The surface this binder covers on the F-ATPase delta subunit from Pteriomorphia is a stretch of β-strands bordered by loops. Aliphatic side chains mingle with serines, threonines and a histidine on the strands, while the loops carry several charged residues.

The target sequence is: MANLIRRSARIPSLVGQCSRVSTLHHQQKRGYADAVNLTFTMASPNKVFFKDEVIKQVNVPTINGVFGILPQHVPTLAVLQPGVVSVVVNDSETKNIFASSGSLTVNPDGSVHILAEEACDVADLDVSEAREAMSKAQHARDAAVEAVDKAEFQIEVDAYEAILKSVETK

The starting design, a helical minibinder of 77 residues, is: GLTSEEQREGRDRELESRRGKLGSRRVDRLMEFDRAFFAMEDDPSEETVERVARVVEAQYNRKAAEKIRKAYPIKSQ

The predicted pose of the binder on its target:
Amino acid sequence: MANLIRRSARIPSLVGQCSRVSTLHHQQKRGYADAVNLTFTMASPNKVFFKDEVIKQVNVPTINGVFGILPQHVPTLAVLQPGVVSVVVNDSETKNIFASSGSLTVNPDGSVHILAEEACDVADLDVSEAREAMSKAQHARDAAVEAVDKAEFQIEVDAYEAILKSVETK
Amino acid sequence: GLTSEEQREGRDRELESRRGKLGSRRVDRLMEFDRAFFAMEDDPSEETVERVARVVEAQYNRKAAEKIRKAYPIKSQ
Repeated sequence: MANLIRRSARIPSLVGQCSRVSTLHHQQKRGYADAVNLTFTMASPNKVFFKDEVIKQVNVPTINGVFGILPQHVPTLAVLQPGVVSVVVNDSETKNIFASSGSLTVNPDGSVHILAEEACDVADLDVSEAREAMSKAQHARDAAVEAVDKAEFQIEVDAYEAILKSVETK
Repeated sequence: GLTSEEQREGRDRELESRRGKLGSRRVDRLMEFDRAFFAMEDDPSEETVERVARVVEAQYNRKAAEKIRKAYPIKSQ
């Protein structure tokens, strides 16, 4: 049974499909700072989850708090906290992507990028596998001698905890 | 606002400031992938797509690198 984060990065090779979206028209009636659309890209080394897709909102857990990104959000740079990125595509569709470490970039043109070390669609996760993986990571953390190893296992624990909170509350 | 280079430098600085919490290896991997990915998005070409693919192959495996090539198809021969 594989972990969903570092140890399971190779196992969540389950492939989701990324939507293709058009680039923004260069034609704007007025100022460029007021992008009408929120164009979103989210990728990890093993998968591109979104590519230039127009969405309504994305909620991003960062080390500085959860950022709700809407159109016209100010330019922002942040580091992800392990957790669930909630992508509100439209009024009836929300996709939840778990992401471990990574970066959030809100560009001046209104486009948003999330590049994560590991990510997977929460809908593809097995809750019992996530619980087992978290327990194993907790035991590995407690057994580890070197501080760098403990820190890496703690990142895994935090990630699985975030996954379980997301699934269990909904 | 910020240029692409200034944005890249800001992302690198933010990731670097968290080296102690994220771990040096994780920060290095994130910065390497981040740089290659944005370079590809800024200038989609055989060279930039293959740069991302090589990073992905080294960090994951060949199957993941092929997924990148499929998501960003090379237009030249």

All structures and effects described here come from computation, and none has been measured in an experiment.

Trial 1 makes the change Glu14→Ile in the binder's first helix, and computed binding goes up. The glutamate rests against the target's Val79, whereas isoleucine also reaches Leu77 and Ala78. A branched hydrocarbon probably suits this nonpolar strand better than a carboxylate, which is costly to shield from water. Although the binder's Arg26 loses its contact with the target's Ser101, Ile14 is carried forward.

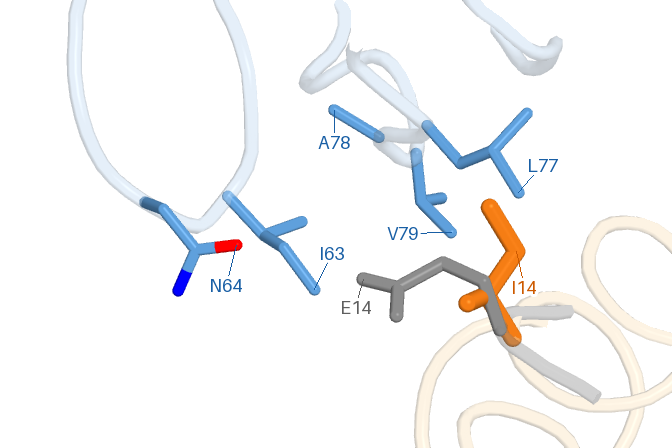
Glu14→Ile beside target Leu77, Ala78 and Val79, with the old side chain in gray, the new one in orange and target residues in blue. Here and below, any dashes link polar atoms that lie close in one sampled model; the text counts only contacts that most of the models share.

In trial 2, Phe37→Arg in the second helix sends computed binding far down. The phenylalanine lies across the target's Thr41, Ala43 and Leu115, but with arginine the binder cannot be placed reliably. The likely cost is that a charge replaces a ring on a patch with no opposite charge to meet it. Phe37 stays.

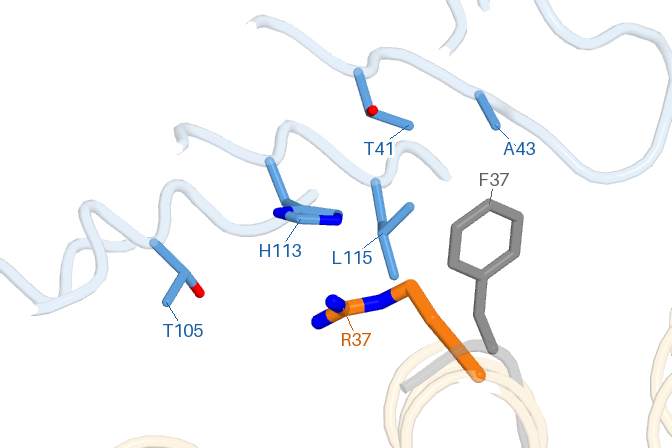
Phe37→Arg, with the variant overlaid on the earlier pose, near target Thr41, Ala43 and Leu115.

Trial 3 tries Glu41→Lys, a turn further along that helix, and computed binding drops steeply. The glutamate touches and hydrogen-bonds to the target's His113, though it also sits near the like charge of the target's Asp52. Reversing the charge might seem helpful, yet the variant has no dependable pose. Losing the hydrogen bond may contribute, but the contacts do not settle the cause. The change is discarded.

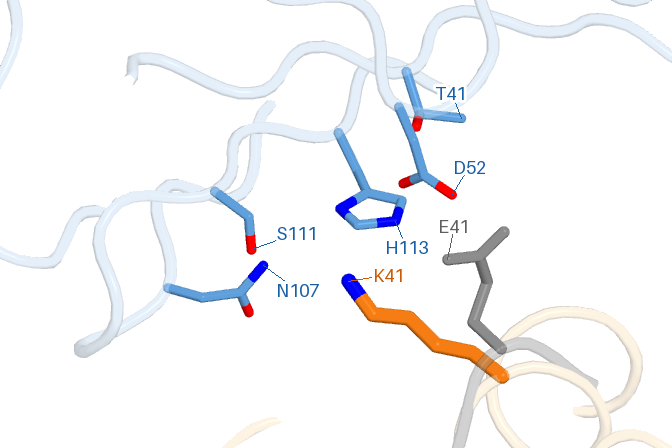
Glu41→Lys, with the variant overlaid on the earlier pose, near target Asp52 and His113.

With Phe33→Tyr in trial 4, also in the second helix, computed binding goes down sharply. The original ring fits against the target's Ser44, Pro45 and Leu115, and adding just a hydroxyl leaves the binder's placement uncertain. This suggests a snug site with no room or no partner for the polar group. Phe33 is retained.

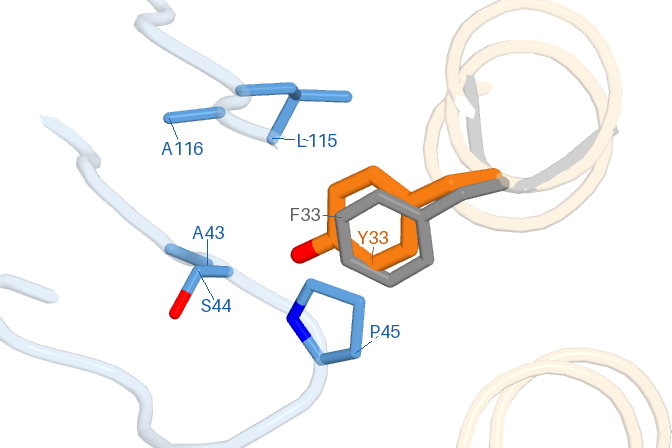
Phe33→Tyr, with the variant overlaid on the earlier pose, near target Ser44, Pro45 and Leu115.

Trial 5, Glu41→Ser, brings a large fall in computed binding. Serine removes the possible repulsion from the target's Asp52, but may be too short to reach the target's His113 as glutamate does. No clear binding arrangement emerges, so removing the negative charge is apparently not enough, and serine is dropped.

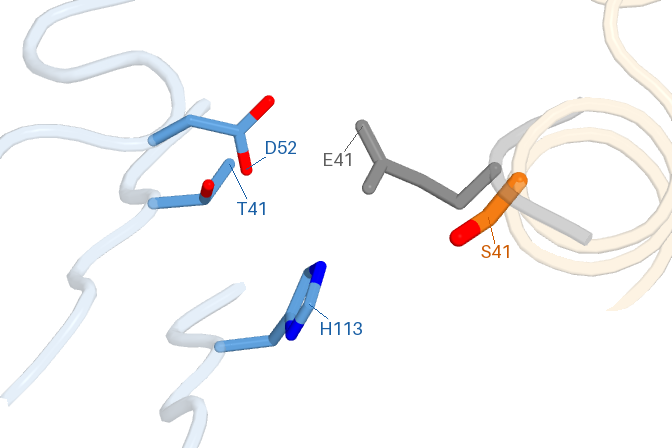
Glu41→Ser, with the variant overlaid on the earlier pose, near target Thr41, Asp52 and His113.

Trial 6 puts Ile68→Asp in the fourth helix, and computed binding goes far down. The isoleucine only grazes the target's Val48, so that contact hardly explains why the variant lacks a reliable pose. Aspartate, charged and a poor helix former, may instead disturb the binder's own fold. Ile68 remains.

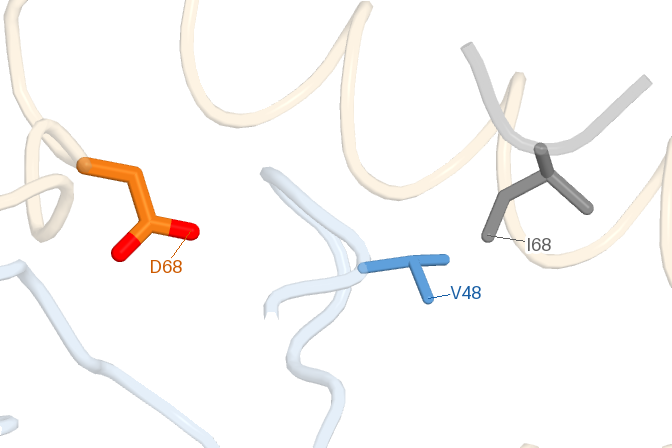
Ile68→Asp, with the variant overlaid on the earlier pose, near target Val48.

Arg29→Pro, in trial 7, lowers computed binding greatly. From the second helix, the arginine forms a salt bridge with the target's Glu117; with proline, the docking becomes uncertain. Proline has neither the charge for that bridge nor the backbone amide hydrogen that a helix uses, and either loss could matter. Arg29 is kept.

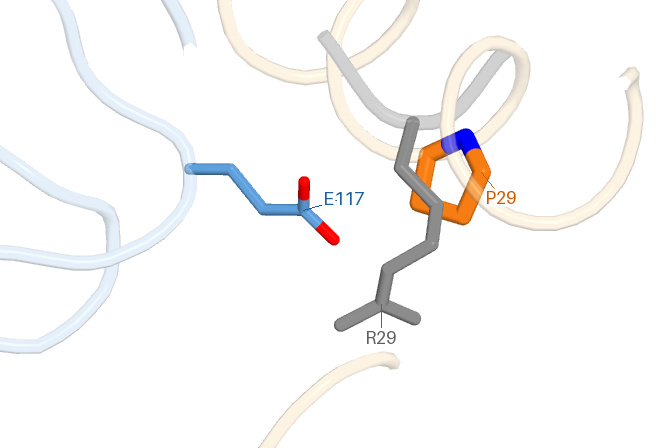
Arg29→Pro beside target Glu117.

Trial 8 returns to the first helix with Arg18→Leu, and computed binding goes down steeply. Arginine leans on the target's Val79, a seemingly suitable neighbor for leucine, yet the variant finds no convincing position. Perhaps the site needs arginine's long stem, with a charged tip that can stay in water. Arg18 stays.

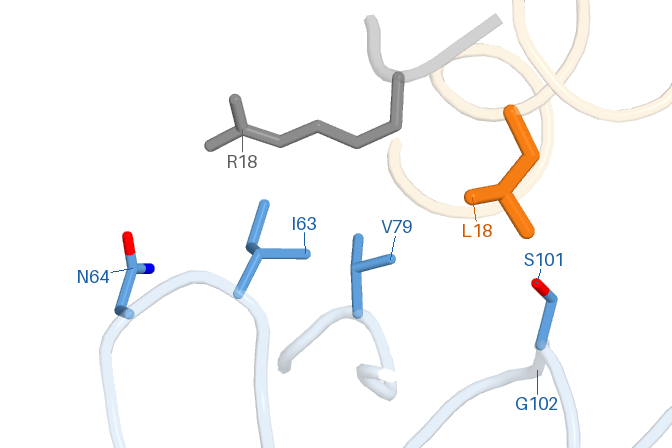
Arg18→Leu near target Ile63 and Val79.

In trial 9 the change is Tyr72→Leu, in the loop after the fourth helix, and computed binding falls a long way. Tyrosine lies against the target's Lys51, while the leucine variant cannot be positioned with confidence. An aromatic face can accommodate both the stem and the charge of a lysine, which may be why leucine is a poor substitute. Tyr72 is retained.

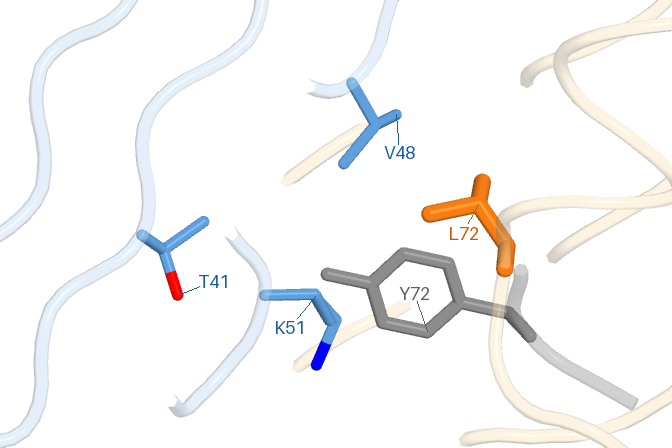
Tyr72→Leu near target Val48 and Lys51.

Trial 10 makes Asp34→Gln in the second helix, and computed binding goes up. Both residues hydrogen-bond to the target's Ser103 and touch its Leu115, but the binder's Phe33 now also reaches the target's Ala43. A neutral amide plausibly supplies the hydrogen bond without the cost of holding a charge beside leucine. The best design so far now carries Ile14 and Gln34.

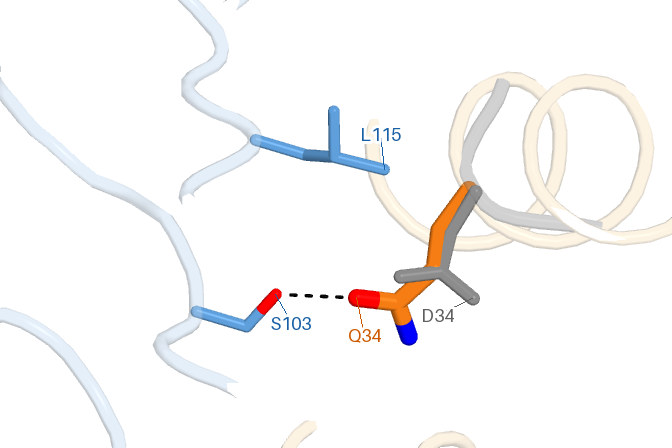
Asp34→Gln beside target Ser103 and Leu115.

With Tyr60→Arg in the third helix, trial 11 takes computed binding down. Tyrosine rests on the target's Asn46, whereas arginine finds no lasting partner, and the binder shifts. Its Gln59 meets the target's Pro45 and its Lys63 pairs with the target's Glu118, but binder Ile14, Leu30 and Ala64 lose target Val79, Ala116 and Asn46, respectively. The new contacts seem not to repay the lost packing, and Tyr60 stays.

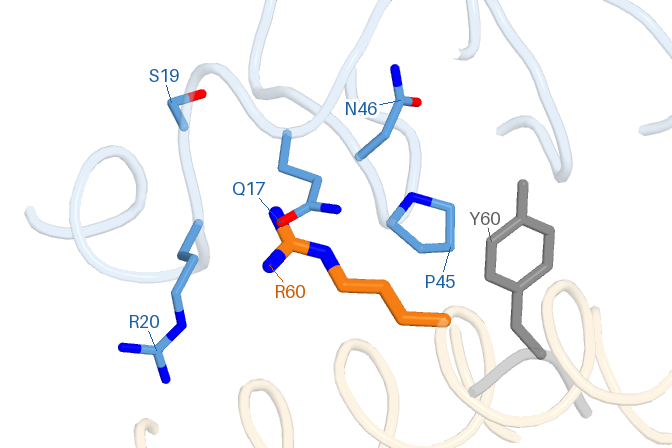
Tyr60→Arg with target Pro45 and Asn46.

Trial 12, Arg26→Tyr in the second helix, drives computed binding far down. Arginine touches the target's Ser101, Glu117 and Ile155 and forms a salt bridge with that glutamate. Tyrosine keeps only a packing contact with Glu117, in a displaced pose. The charge pair probably helps hold this end of the helix in place, and Arg26 remains.

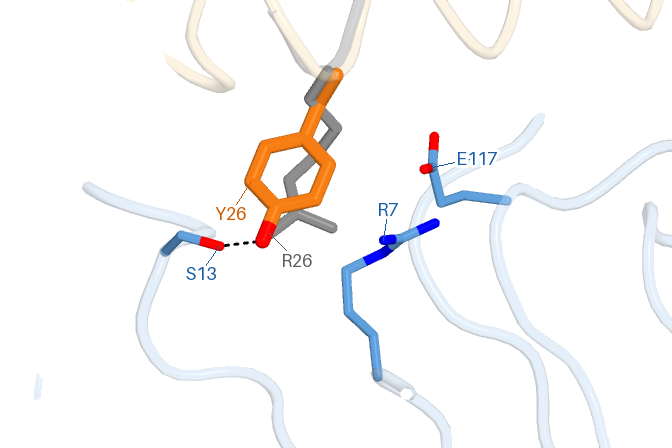
Arg26→Tyr, with the old binder overlaid on the new pose, near target Arg7, Ser13 and Glu117.

Trial 13 tests Glu41→Ile, and computed binding drops sharply. The binder adopts a different pose, in which isoleucine touches the target's Lys51 in place of glutamate's contact with the target's His113. A short, branched hydrocarbon appears ill suited to the polar surroundings of that histidine. The change is not kept.

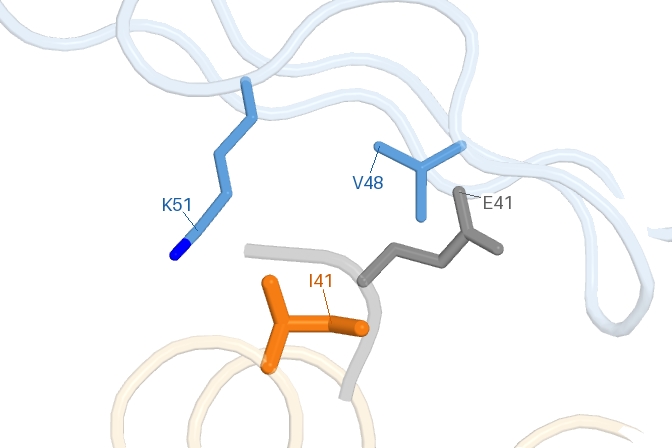
Glu41→Ile, with the old binder overlaid on the new pose, near target Val48 and Lys51.

After Ala71→Tyr in the fourth helix, in trial 14, computed binding is far lower. The alanine's backbone hydrogen-bonds to the target's Lys51; tyrosine gives up that bond and lies against the target's Val48. The bulky ring may prevent the close approach that the backbone needs. Ala71 is retained.

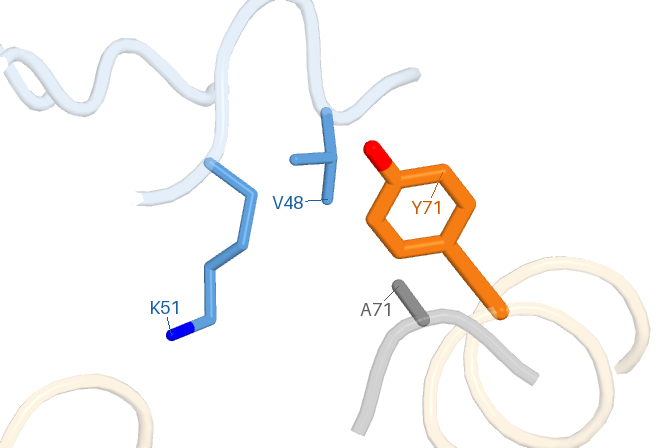
Ala71→Tyr beside target Val48 and Lys51.

In trial 15, Tyr60→Asn, computed binding goes down by a wide margin. Asparagine still touches the target's Asn46, but the binder moves: its Ala71 loses the backbone hydrogen bond to the target's Lys51, while its Arg25 gains a salt bridge with the target's Asp149. Together with the arginine variant, this suggests that the ring helps seat the binder. Tyr60 stays.

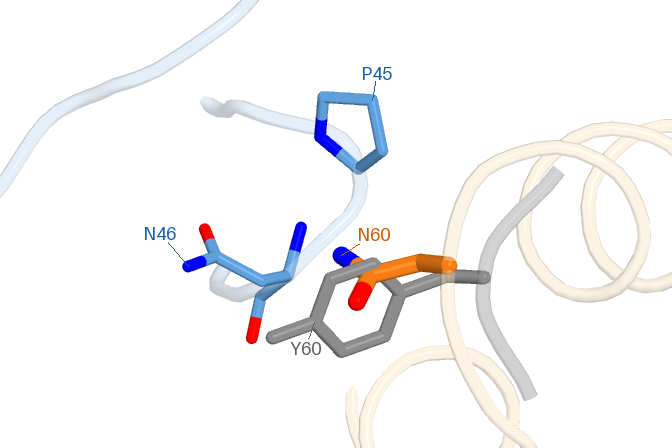
Tyr60→Asn beside target Pro45 and Asn46.

Trial 16 applies Glu41→Lys to the best design so far, and computed binding goes up. Lysine gives up the hydrogen bond to the target's His113 but still lies against it, and trades the like-charge encounter with the target's Asp52 for a salt bridge to its Asp109. The binder's Leu22 also gains contact with the target's Ser101, and the binder's Phe37 with the target's His113. Lys41 is kept.

The same change lowers computed binding greatly in trial 3, where the only difference is Asp34 in place of Gln34 in the binder. Glutamine may seat the helix so that lysine can use its new partner. That mechanism is an inference, but the comparison shows that a change's computed effect can depend on the rest of the sequence.

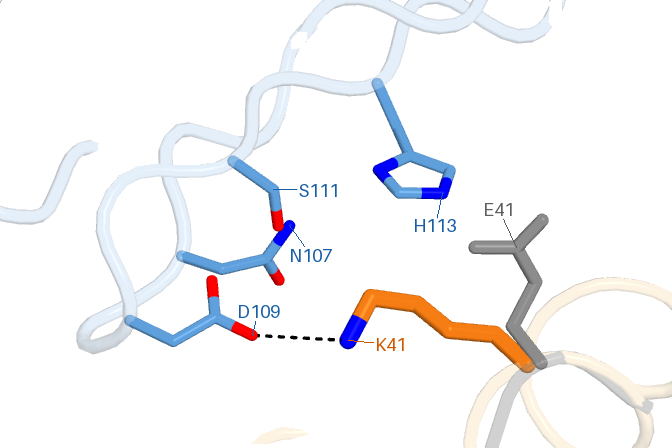
Glu41→Lys, with the old binder overlaid on the new pose, near target Asp109 and His113.

The best design overall combines Glu14→Ile, Asp34→Gln and Glu41→Lys. Its computed binding is far above that of the start, and its interface is predicted with confidence.

Its sequence is: GLTSEEQREGRDRILESRRGKLGSRRVDRLMEFQRAFFAMKDDPSEETVERVARVVEAQYNRKAAEKIRKAYPIKSQ

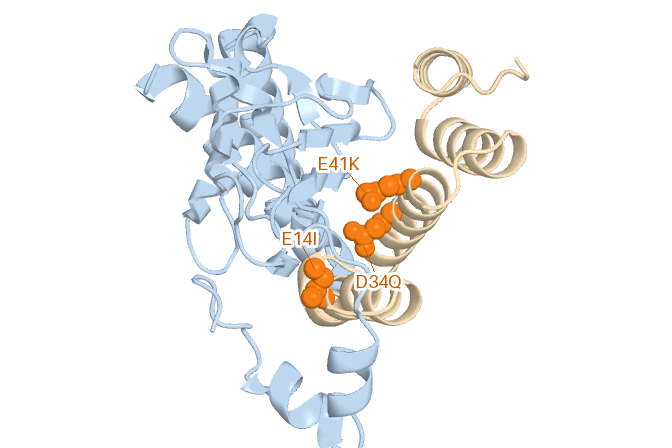
The final complex, with the target in pale blue, the binder in pale orange and the side chains that differ from the start as orange spheres.

Against this target, the predictions favor an interface centered on the binder's second helix. Phenylalanines at binder positions 33 and 37 cover the patch around the target's Ala43 and Leu115, and a neutral amide at 34 bonds to the target's Ser103. Arginines at 26 and 29 pair with the target's Glu117. Binder position 41 suits a long side chain with a polar tip, with lysine preferred only once Gln34 is present.

On the flanks, the predictions favor a branched hydrophobic residue at binder position 14, arginine at 18, tyrosines at 60 and 72, a nonpolar residue at 68 and a small one at 71. They disfavor added charge or hydroxyls at the central phenylalanine sites, proline within the second helix, and changes that gain peripheral salt bridges while displacing established contacts.